Interviewer: The target is replication factor C subunit 5 from lamiids, possibly a single domain of it: MQSTHMASQQITEEAVYLCTGNPLPKDIEQISYWLLNEPFAISCKRISEIKTRKGLALVDIVREVTMFVFKIKMPADVRVQLINEMADVEYRLTFGCNDKLQLGSLISAFTRARSALVAAAK

The starting minibinder is: GRSALRRRLKDILKEGLLSGDVDRAYRRFAAAIRRNEDAAEIIIEVLFEVYDEFDEEADDDRKRLFTRVILRIFRAIRLLRRRRRRRRQ

Folding the sequences together gives this model.
């Protein structure tokens, strides 16, 4: 009985998130982890799956991931370049460009940023 | 000078975040950029400074608004840089 009450409270908060269409914070953290750590093909597959399963708009994912990138400590040049590429993706999505191509662009932007981070660490 | 431009850009951004009017904030930023062709690096610095001040006190809705403004401003900076390269040729 006690766990049902607590689960009901948690479910109500998630239902509000889902009703508003905003991605859950934990989902954005998972997507950001994939973008920063996984190969292109894995990121593409897993982000596509969660996007479809939860009915997320790619443009909202890009906006939330940008907010996450502001929290990460990285060289200013790398962060600026990554945000520039994300701004281009966001812009093209508002014009109705192909989501699959824009997801690939987002993942490629992170692949380039990861390479730059490795180079800067040397 | 640079100090006056920095203060003006911070004020524009903060006013836009308080009002919630993304389009107005962008238009005022774009106008300020057009009047100062070498402003791009100052704009980037201002955006990160305001975010650092903002992160601890802002709710999620205000952070989302800030992010939309940032993304638009980055596009404006790219357009200004293209115009400067074109004119130098």
């Amino acid at each position: 009985m006690q766990s049902t009450h607590m689960a009901s409270q948690q479910i109500t908060e998630e239902a509000v998130y889902l009703c508003t269409g905003n991605p859950l914070p934990k989902d954005i953290e998972q997507i950001s982890y994939w973008l920063l750590n996984e190969p292109f093909a894995i990121s593409c597959k897993r982000i596509s799956e969660i996007k479809t399963r939860k009915g997320l708009a790619l443009v909202d994912i890009v906006r939330e991931v940008t907010m996450f990138v502001f929290k990460i400590k990285m060289p200013a040049d790398v962060r600026v370049q990554l945000i520039n590429e994300m701004a281009d993706v966001e812009y093209r999505l508002t014009f109705g460009c192909n989501d699959k191509l824009q997801l690939g662009s987002l993942i490629s932007a992170f692949t380039r940023a990861r390479s730059a981070l490795v180079a800067a660490a040397k | 000078g640079r100090s006056a431009l920095r203060r003006r850009l911070k004020d524009i951004l903060k006013e836009g975040l308080l009002s919630g009017d993304v389009d107005r904030a962008y238009r005022r930023f774009a106008a300020a950029i057009r009047r100062n062709e070498d402003a791009a690096e100052i704009i980037i610095e201002v955006l990160f400074e305001v975010y650092d001040e903002f992160d601890e006190e802002a709710d999620d809705d205000r952070k989302r608004l800030f992010t939309r403004v940032i993304l638009r401003i980055f596009r404006a900076i790219r357009l200004l840089r293209r115009r400067r390269r074109r004119r130098r040729q």

Designer: Every structure and change in binding discussed here comes from computation, not measurement.

Interviewer: The first variant makes R68->D and I70->Y in the binder. R68 rests against the target's like-charged R63, and I70 against its F70. What happens?

Designer: The pair is predicted to be severely damaging, leaving no reliable bound arrangement. Aspartate removes a repulsion on paper, but it may be too short to pack, or tyrosine too bulky to fit.

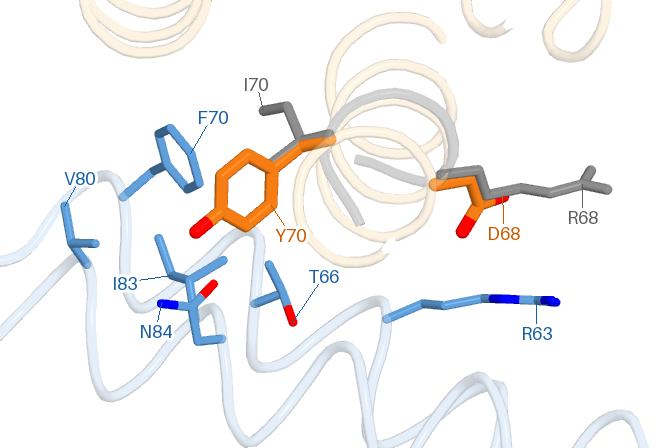
Binder I70->Y and R68->D, overlaid on the earlier pose near target R63 and F70, with old side chains gray, new ones orange and target residues blue. Dashes in these pictures mark polar contacts in a single prediction; the text counts only contacts that most of the models share.

Interviewer: Again from the start, take R68->A, L71->M, R75->A and R78->H. In order, the originals meet the target at R63; at T66, A87 and E90; at Y91; and at D88, through a salt bridge.

Designer: Heavy damage is predicted, and the complex cannot be placed with confidence. Losing these arginines plausibly strips away both packing and charge pairing.

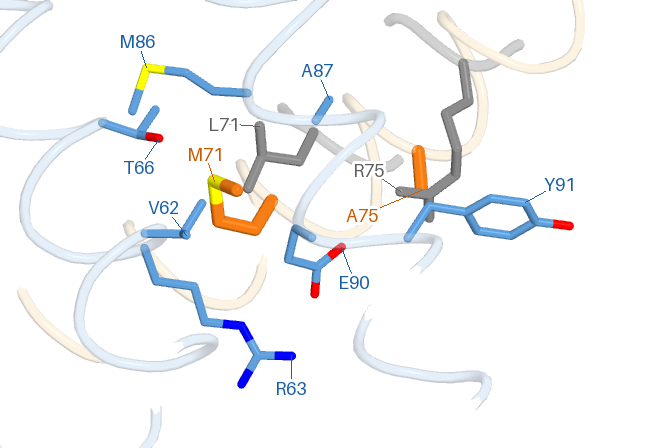
Binder L71->M and R75->A beside target T66, A87, E90 and Y91.

Interviewer: What about Y51->S with F74->L? Binder Y51 lies on the target's F70, and binder F74 covers its V80, I83 and N84.

Designer: They are predicted to be very damaging, again without a dependable pose. Both replace rings with smaller groups, probably leaving hydrophobic surface uncovered.

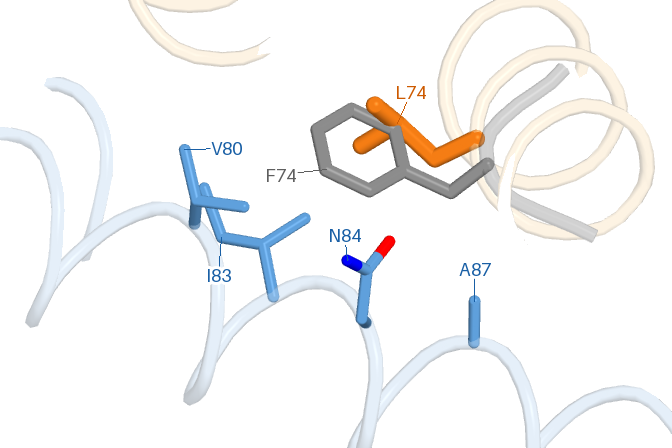
Binder F74->L near target V80, I83 and N84.

Interviewer: Next come R64->F and R75->D. Binder R64 touches target N22 and forms a salt bridge with target E64, while binder R75 leans on target Y91.

Designer: This variant is also predicted to be strongly damaging, and its placement is uncertain. Phenylalanine cannot pair with glutamate, and aspartate may be repelled by the target's nearby D88 and E90.

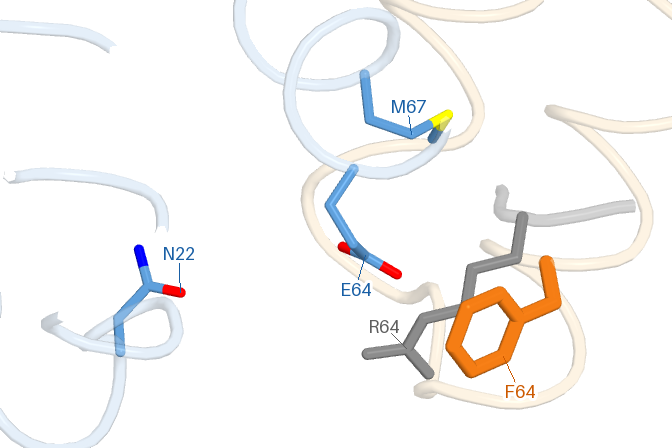
Binder R64->F beside target N22, E64 and M67.

Interviewer: How do Y51->F and T67->V fare? The binder's tyrosine contacts target F70, and its threonine contacts target R63 and T66.

Designer: Together they are predicted to be highly advantageous, and this variant becomes the incumbent. Binder F51 now reaches the target's M67 and K71 as well as F70, and binder V67 adds target M67. Binder D55 also gains a salt bridge with target K71. Each substitution removes a hydroxyl, which likely suits this greasy patch, though their shares cannot be separated.

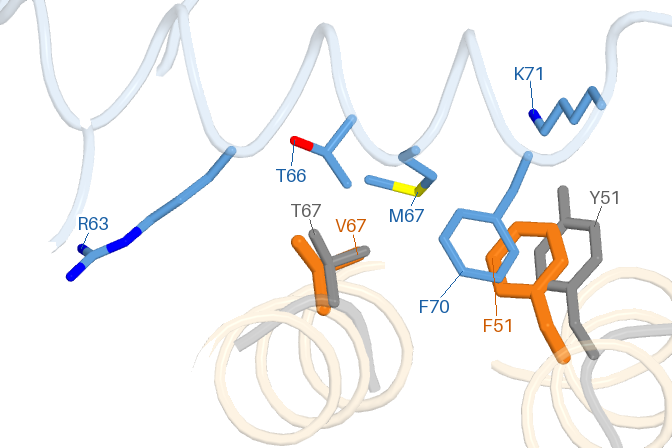
Binder T67->V and Y51->F near target T66, M67, F70 and K71.

Interviewer: On that incumbent, consider L71->M and R78->M. Binder L71 sits against target T66, A87 and E90, while binder R78 touches target N84 and pairs with its D88.

Designer: The prediction is that they are very damaging. Binder M71 additionally reaches target R63 and M86, but M78 keeps only the N84 contact. The lost salt bridge may matter, as may replacing leucine with a more flexible chain.

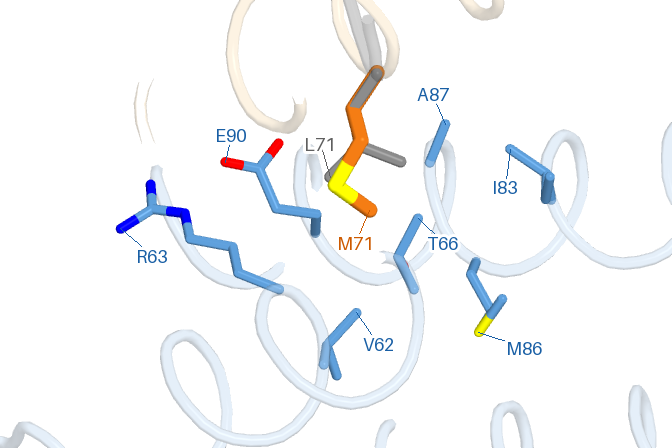
Binder L71->M among target T66, M86, A87 and E90.

Interviewer: Suppose that same leucine changes by L71->F, alongside A31->R, where the binder has no lasting target contact.

Designer: That is predicted to be severely damaging. The ring adds the target's V62, R63 and M86, and binder R31 stays off the interface. Elsewhere, binder F51 loses target M67, D55 loses its salt bridge, and R78 stops packing against target N84. The larger ring may push the binder out of register.

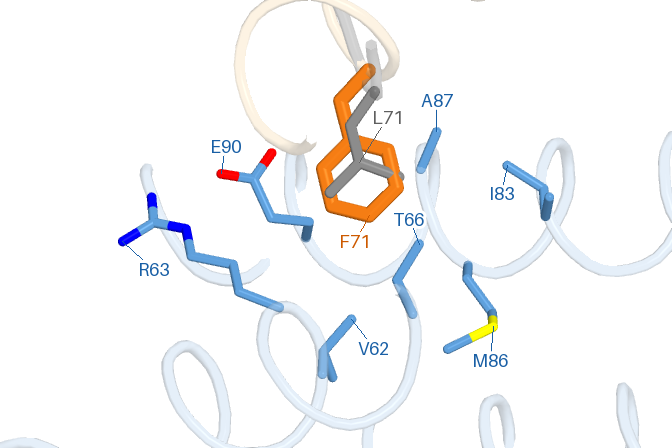
Binder L71->F among target V62, R63, T66, M86 and A87.

Interviewer: And D21->S with I43->T? Neither binder residue, one in a loop and one in the third helix, steadily touches the target.

Designer: These are predicted to be advantageous, and both enter the incumbent. The new residues make no steady contact either, so the interface does not explain the gain.

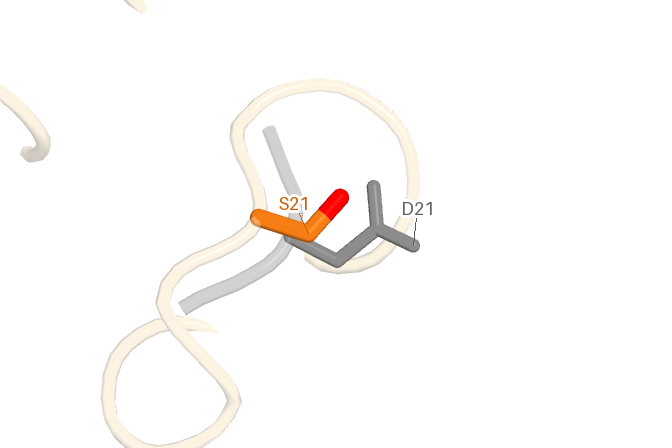
Binder D21->S, with no target residue close enough to draw.

Interviewer: Now F51->V, D55->N, R68->K and R75->M. Binder F51 spans the target's M67, F70 and K71, and D55 pairs with that K71. Binder R68 adjoins target R63, while R75 touches target Y91 and here bridges to its E90.

Designer: The set is predicted to be heavily damaging, with no trustworthy pose. Removing the ring and the salt-bridging charges together may weaken both ends of the interface.

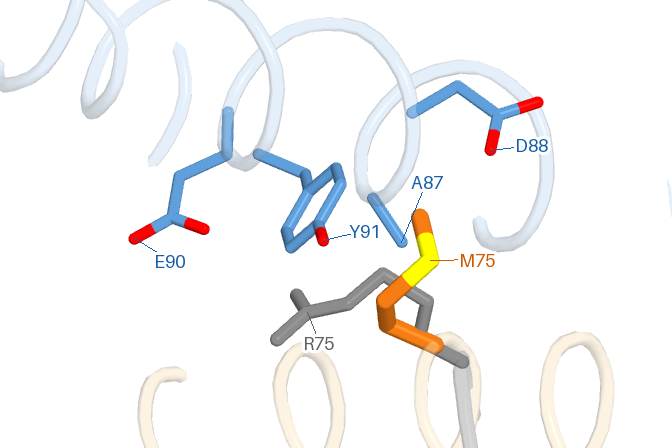
Binder R75->M near target D88, E90 and Y91.

Interviewer: What of K63->M and I77->V? Binder K63 rests on target M67, near the like-charged target K71, and binder I77 has no steady contact.

Designer: An advantageous change is predicted, so the incumbent takes both. Binder M63 keeps the M67 contact without the repulsion, a plausible reason, although V77, still off the target, could contribute. Binder R75 now pairs with target D88, R64 packs against target E64, and I44 leaves target V80.

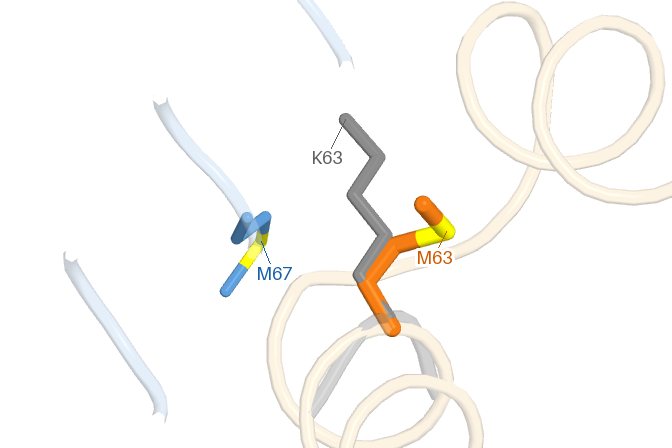
Binder K63->M beside target M67.

Interviewer: Then F74->L and R75->E. Binder F74 covers target V80, I83 and N84, and binder R75 has its bridge to target D88 and its contact with Y91.

Designer: They are predicted to be strongly damaging. The leucine holds target I83 and adds A87, but gives up V80 and N84. The glutamate still touches target Y91 but puts negative charge beside D88. Poorer coverage and repulsion probably compound each other.

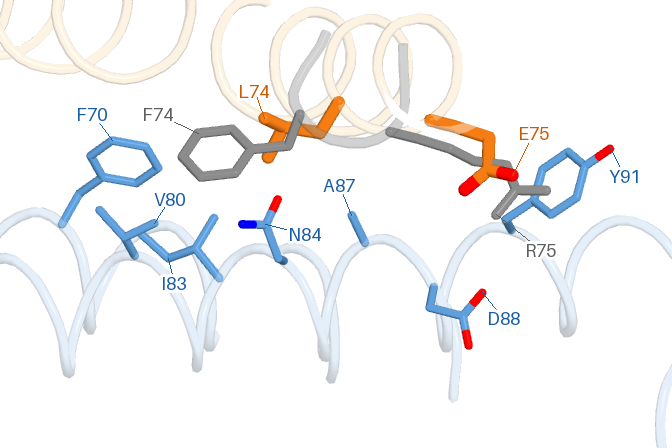
Binder F74->L and R75->E near target V80, I83, D88 and Y91.

Interviewer: Another variant combines F51->I, R64->H, R75->H and R78->N. The binder's ring spans target M67, F70 and K71. Its R64 bridges to target E64, its R75 and R78 to target D88, and R78 also hydrogen-bonds to the backbone of target N84.

Designer: Severe damage is predicted. Binder I51 retains only target F70, and binder D55 loses its salt bridge. The histidines and asparagine hydrogen-bond to the same acids, and the backbone bond survives, which suggests that hydrogen bonds may be poor replacements for charge pairs here.

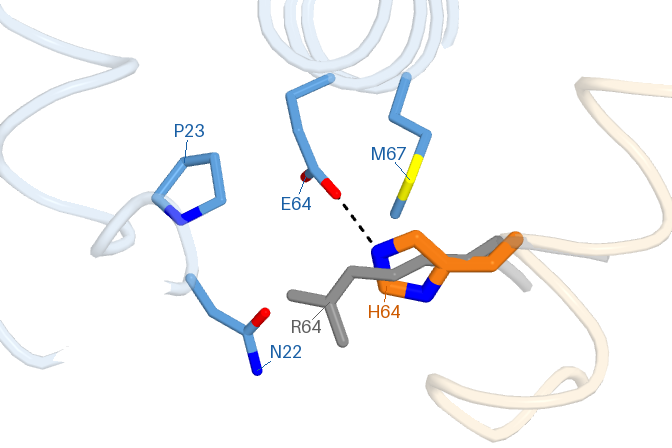
Binder R64->H near target N22, E64 and M67.

Interviewer: What if F74->L, at the target's V80, I83 and N84, comes with R75->L, at its D88 and Y91?

Designer: This too is predicted to be very damaging. Binder L74 touches only target I83, and binder L75 only target Y91. There is no new repulsion this time, so losing the ring and the salt bridge appears to be enough.

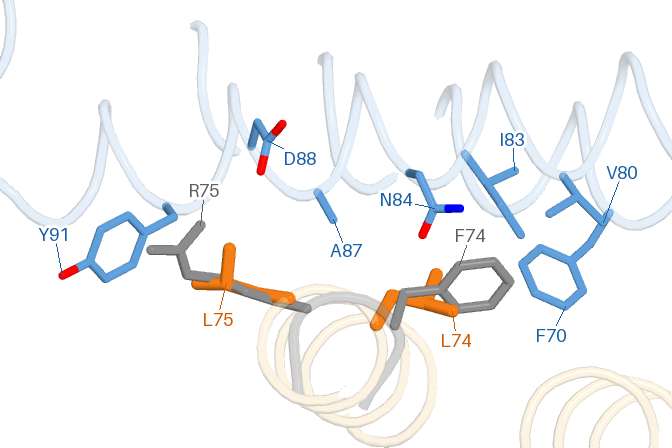
Binder F74->L and R75->L near target I83, D88 and Y91.

Interviewer: Consider F48->M and R68->M. Binder F48 lies across target F70, R79, V80 and I83, and binder R68 is still beside target R63.

Designer: The combination is predicted to be highly damaging. Binder M48 loses target V80 and I83, while M68 keeps its contact and sheds the repulsion. Binder R64 also stops packing against target E64. The missing ring seems the likelier cause, but it is not tested alone.

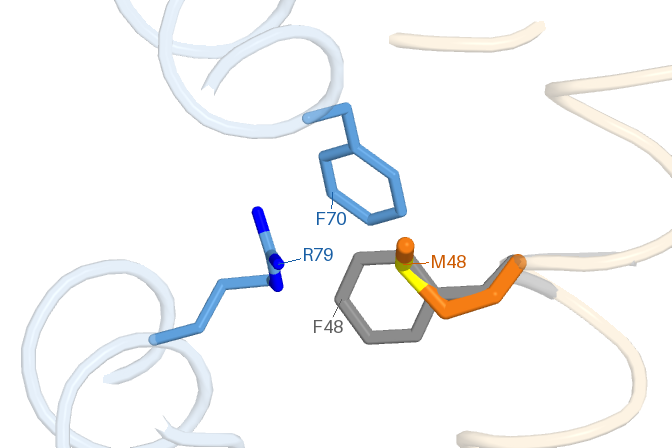
Binder F48->M near target F70 and R79, with the old binder overlaid on the new pose.

Interviewer: How about L71->A and F74->R? The binder's leucine meets target T66, A87 and E90, and its phenylalanine meets target V80, I83 and N84.

Designer: They are predicted to be severely damaging, and no convincing pose emerges. Alanine probably leaves a cavity, while arginine brings charge onto a largely nonpolar surface.

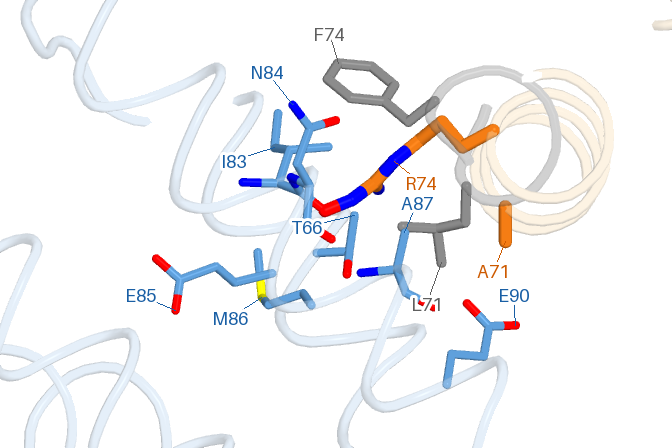
Binder F74->R and L71->A near target T66, I83, N84 and A87.

Interviewer: Take F51->M, D55->S, V67->L and F74->M. Binder F51 and D55 engage the target around F70 and K71, V67 meets its R63, T66 and M67, and F74 its V80, I83 and N84.

Designer: Here the predicted effect is strongly damaging. Binder L67 adds target F70, but M51 touches only that residue, M74 loses target V80, and S55 has no steady contact. Binder R75 loses its salt bridge too. Flexible methionines apparently cannot cover what the rings do.

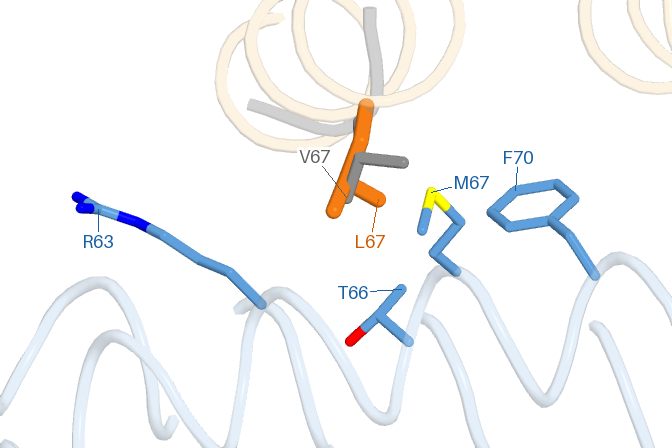
Binder V67->L near target R63, T66, M67 and F70.

Interviewer: And F54->L, A58->G, V69->I and I70->A? Of these binder residues, only I70 steadily touches the target, at F70.

Designer: The group is predicted to be advantageous and becomes the incumbent. Binder A70 still meets target F70, and the other substitutions stay off the interface. Binder F66 gains target F70, R64 gains target M67, and R75 gains target A87, although D55 loses its salt bridge. The smaller alanine may let the helix settle closer, but no substitution can be credited individually.

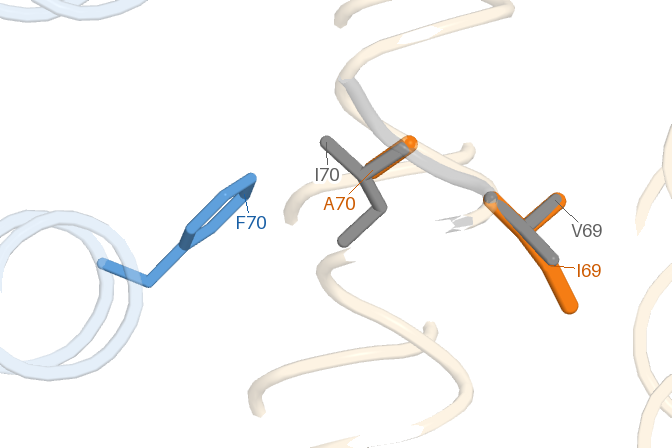
Binder I70->A and V69->I near target F70.

Interviewer: Which design comes out best overall?

Designer: That last incumbent, which has a confidently modelled interface and is predicted to bind far better than the start: GRSALRRRLKDILKEGLLSGSVDRAYRRFAAAIRRNEDAAEITIEVLFEVFDELDEEGDDDRMRLFVRIALRIFRAVRLLRRRRRRRRQ

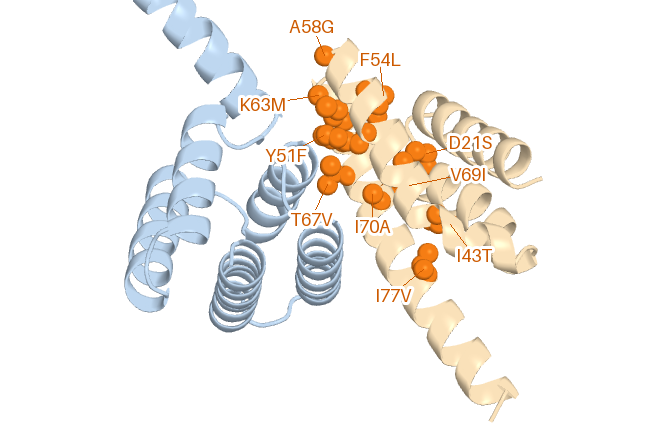
The whole final complex, with the target pale blue, the binder pale orange and side chains that differ from the start as orange spheres.

Interviewer: So what does this target want from a binder?

Designer: The predictions favor a hydrophobic core flanked by arginines, with the caution that every variant changes several positions. In the binder, they favor phenylalanines at 48, 51 and 74, covering the target's M67, F70, V80 and I83, with valine at 67 and leucine at 71. The best design also has methionine at 63, and F66 and a small A70 against target F70. Binder R64 pairs with target E64, and R75 and R78 with target D88. Binder R68 stays despite its like-charged neighbor, since every variant replacing it fares worse.

They disfavor swapping those rings for smaller or flexible chains, replacing the leucine, putting charge into the core, and neutralizing or reversing the salt-bridging arginines.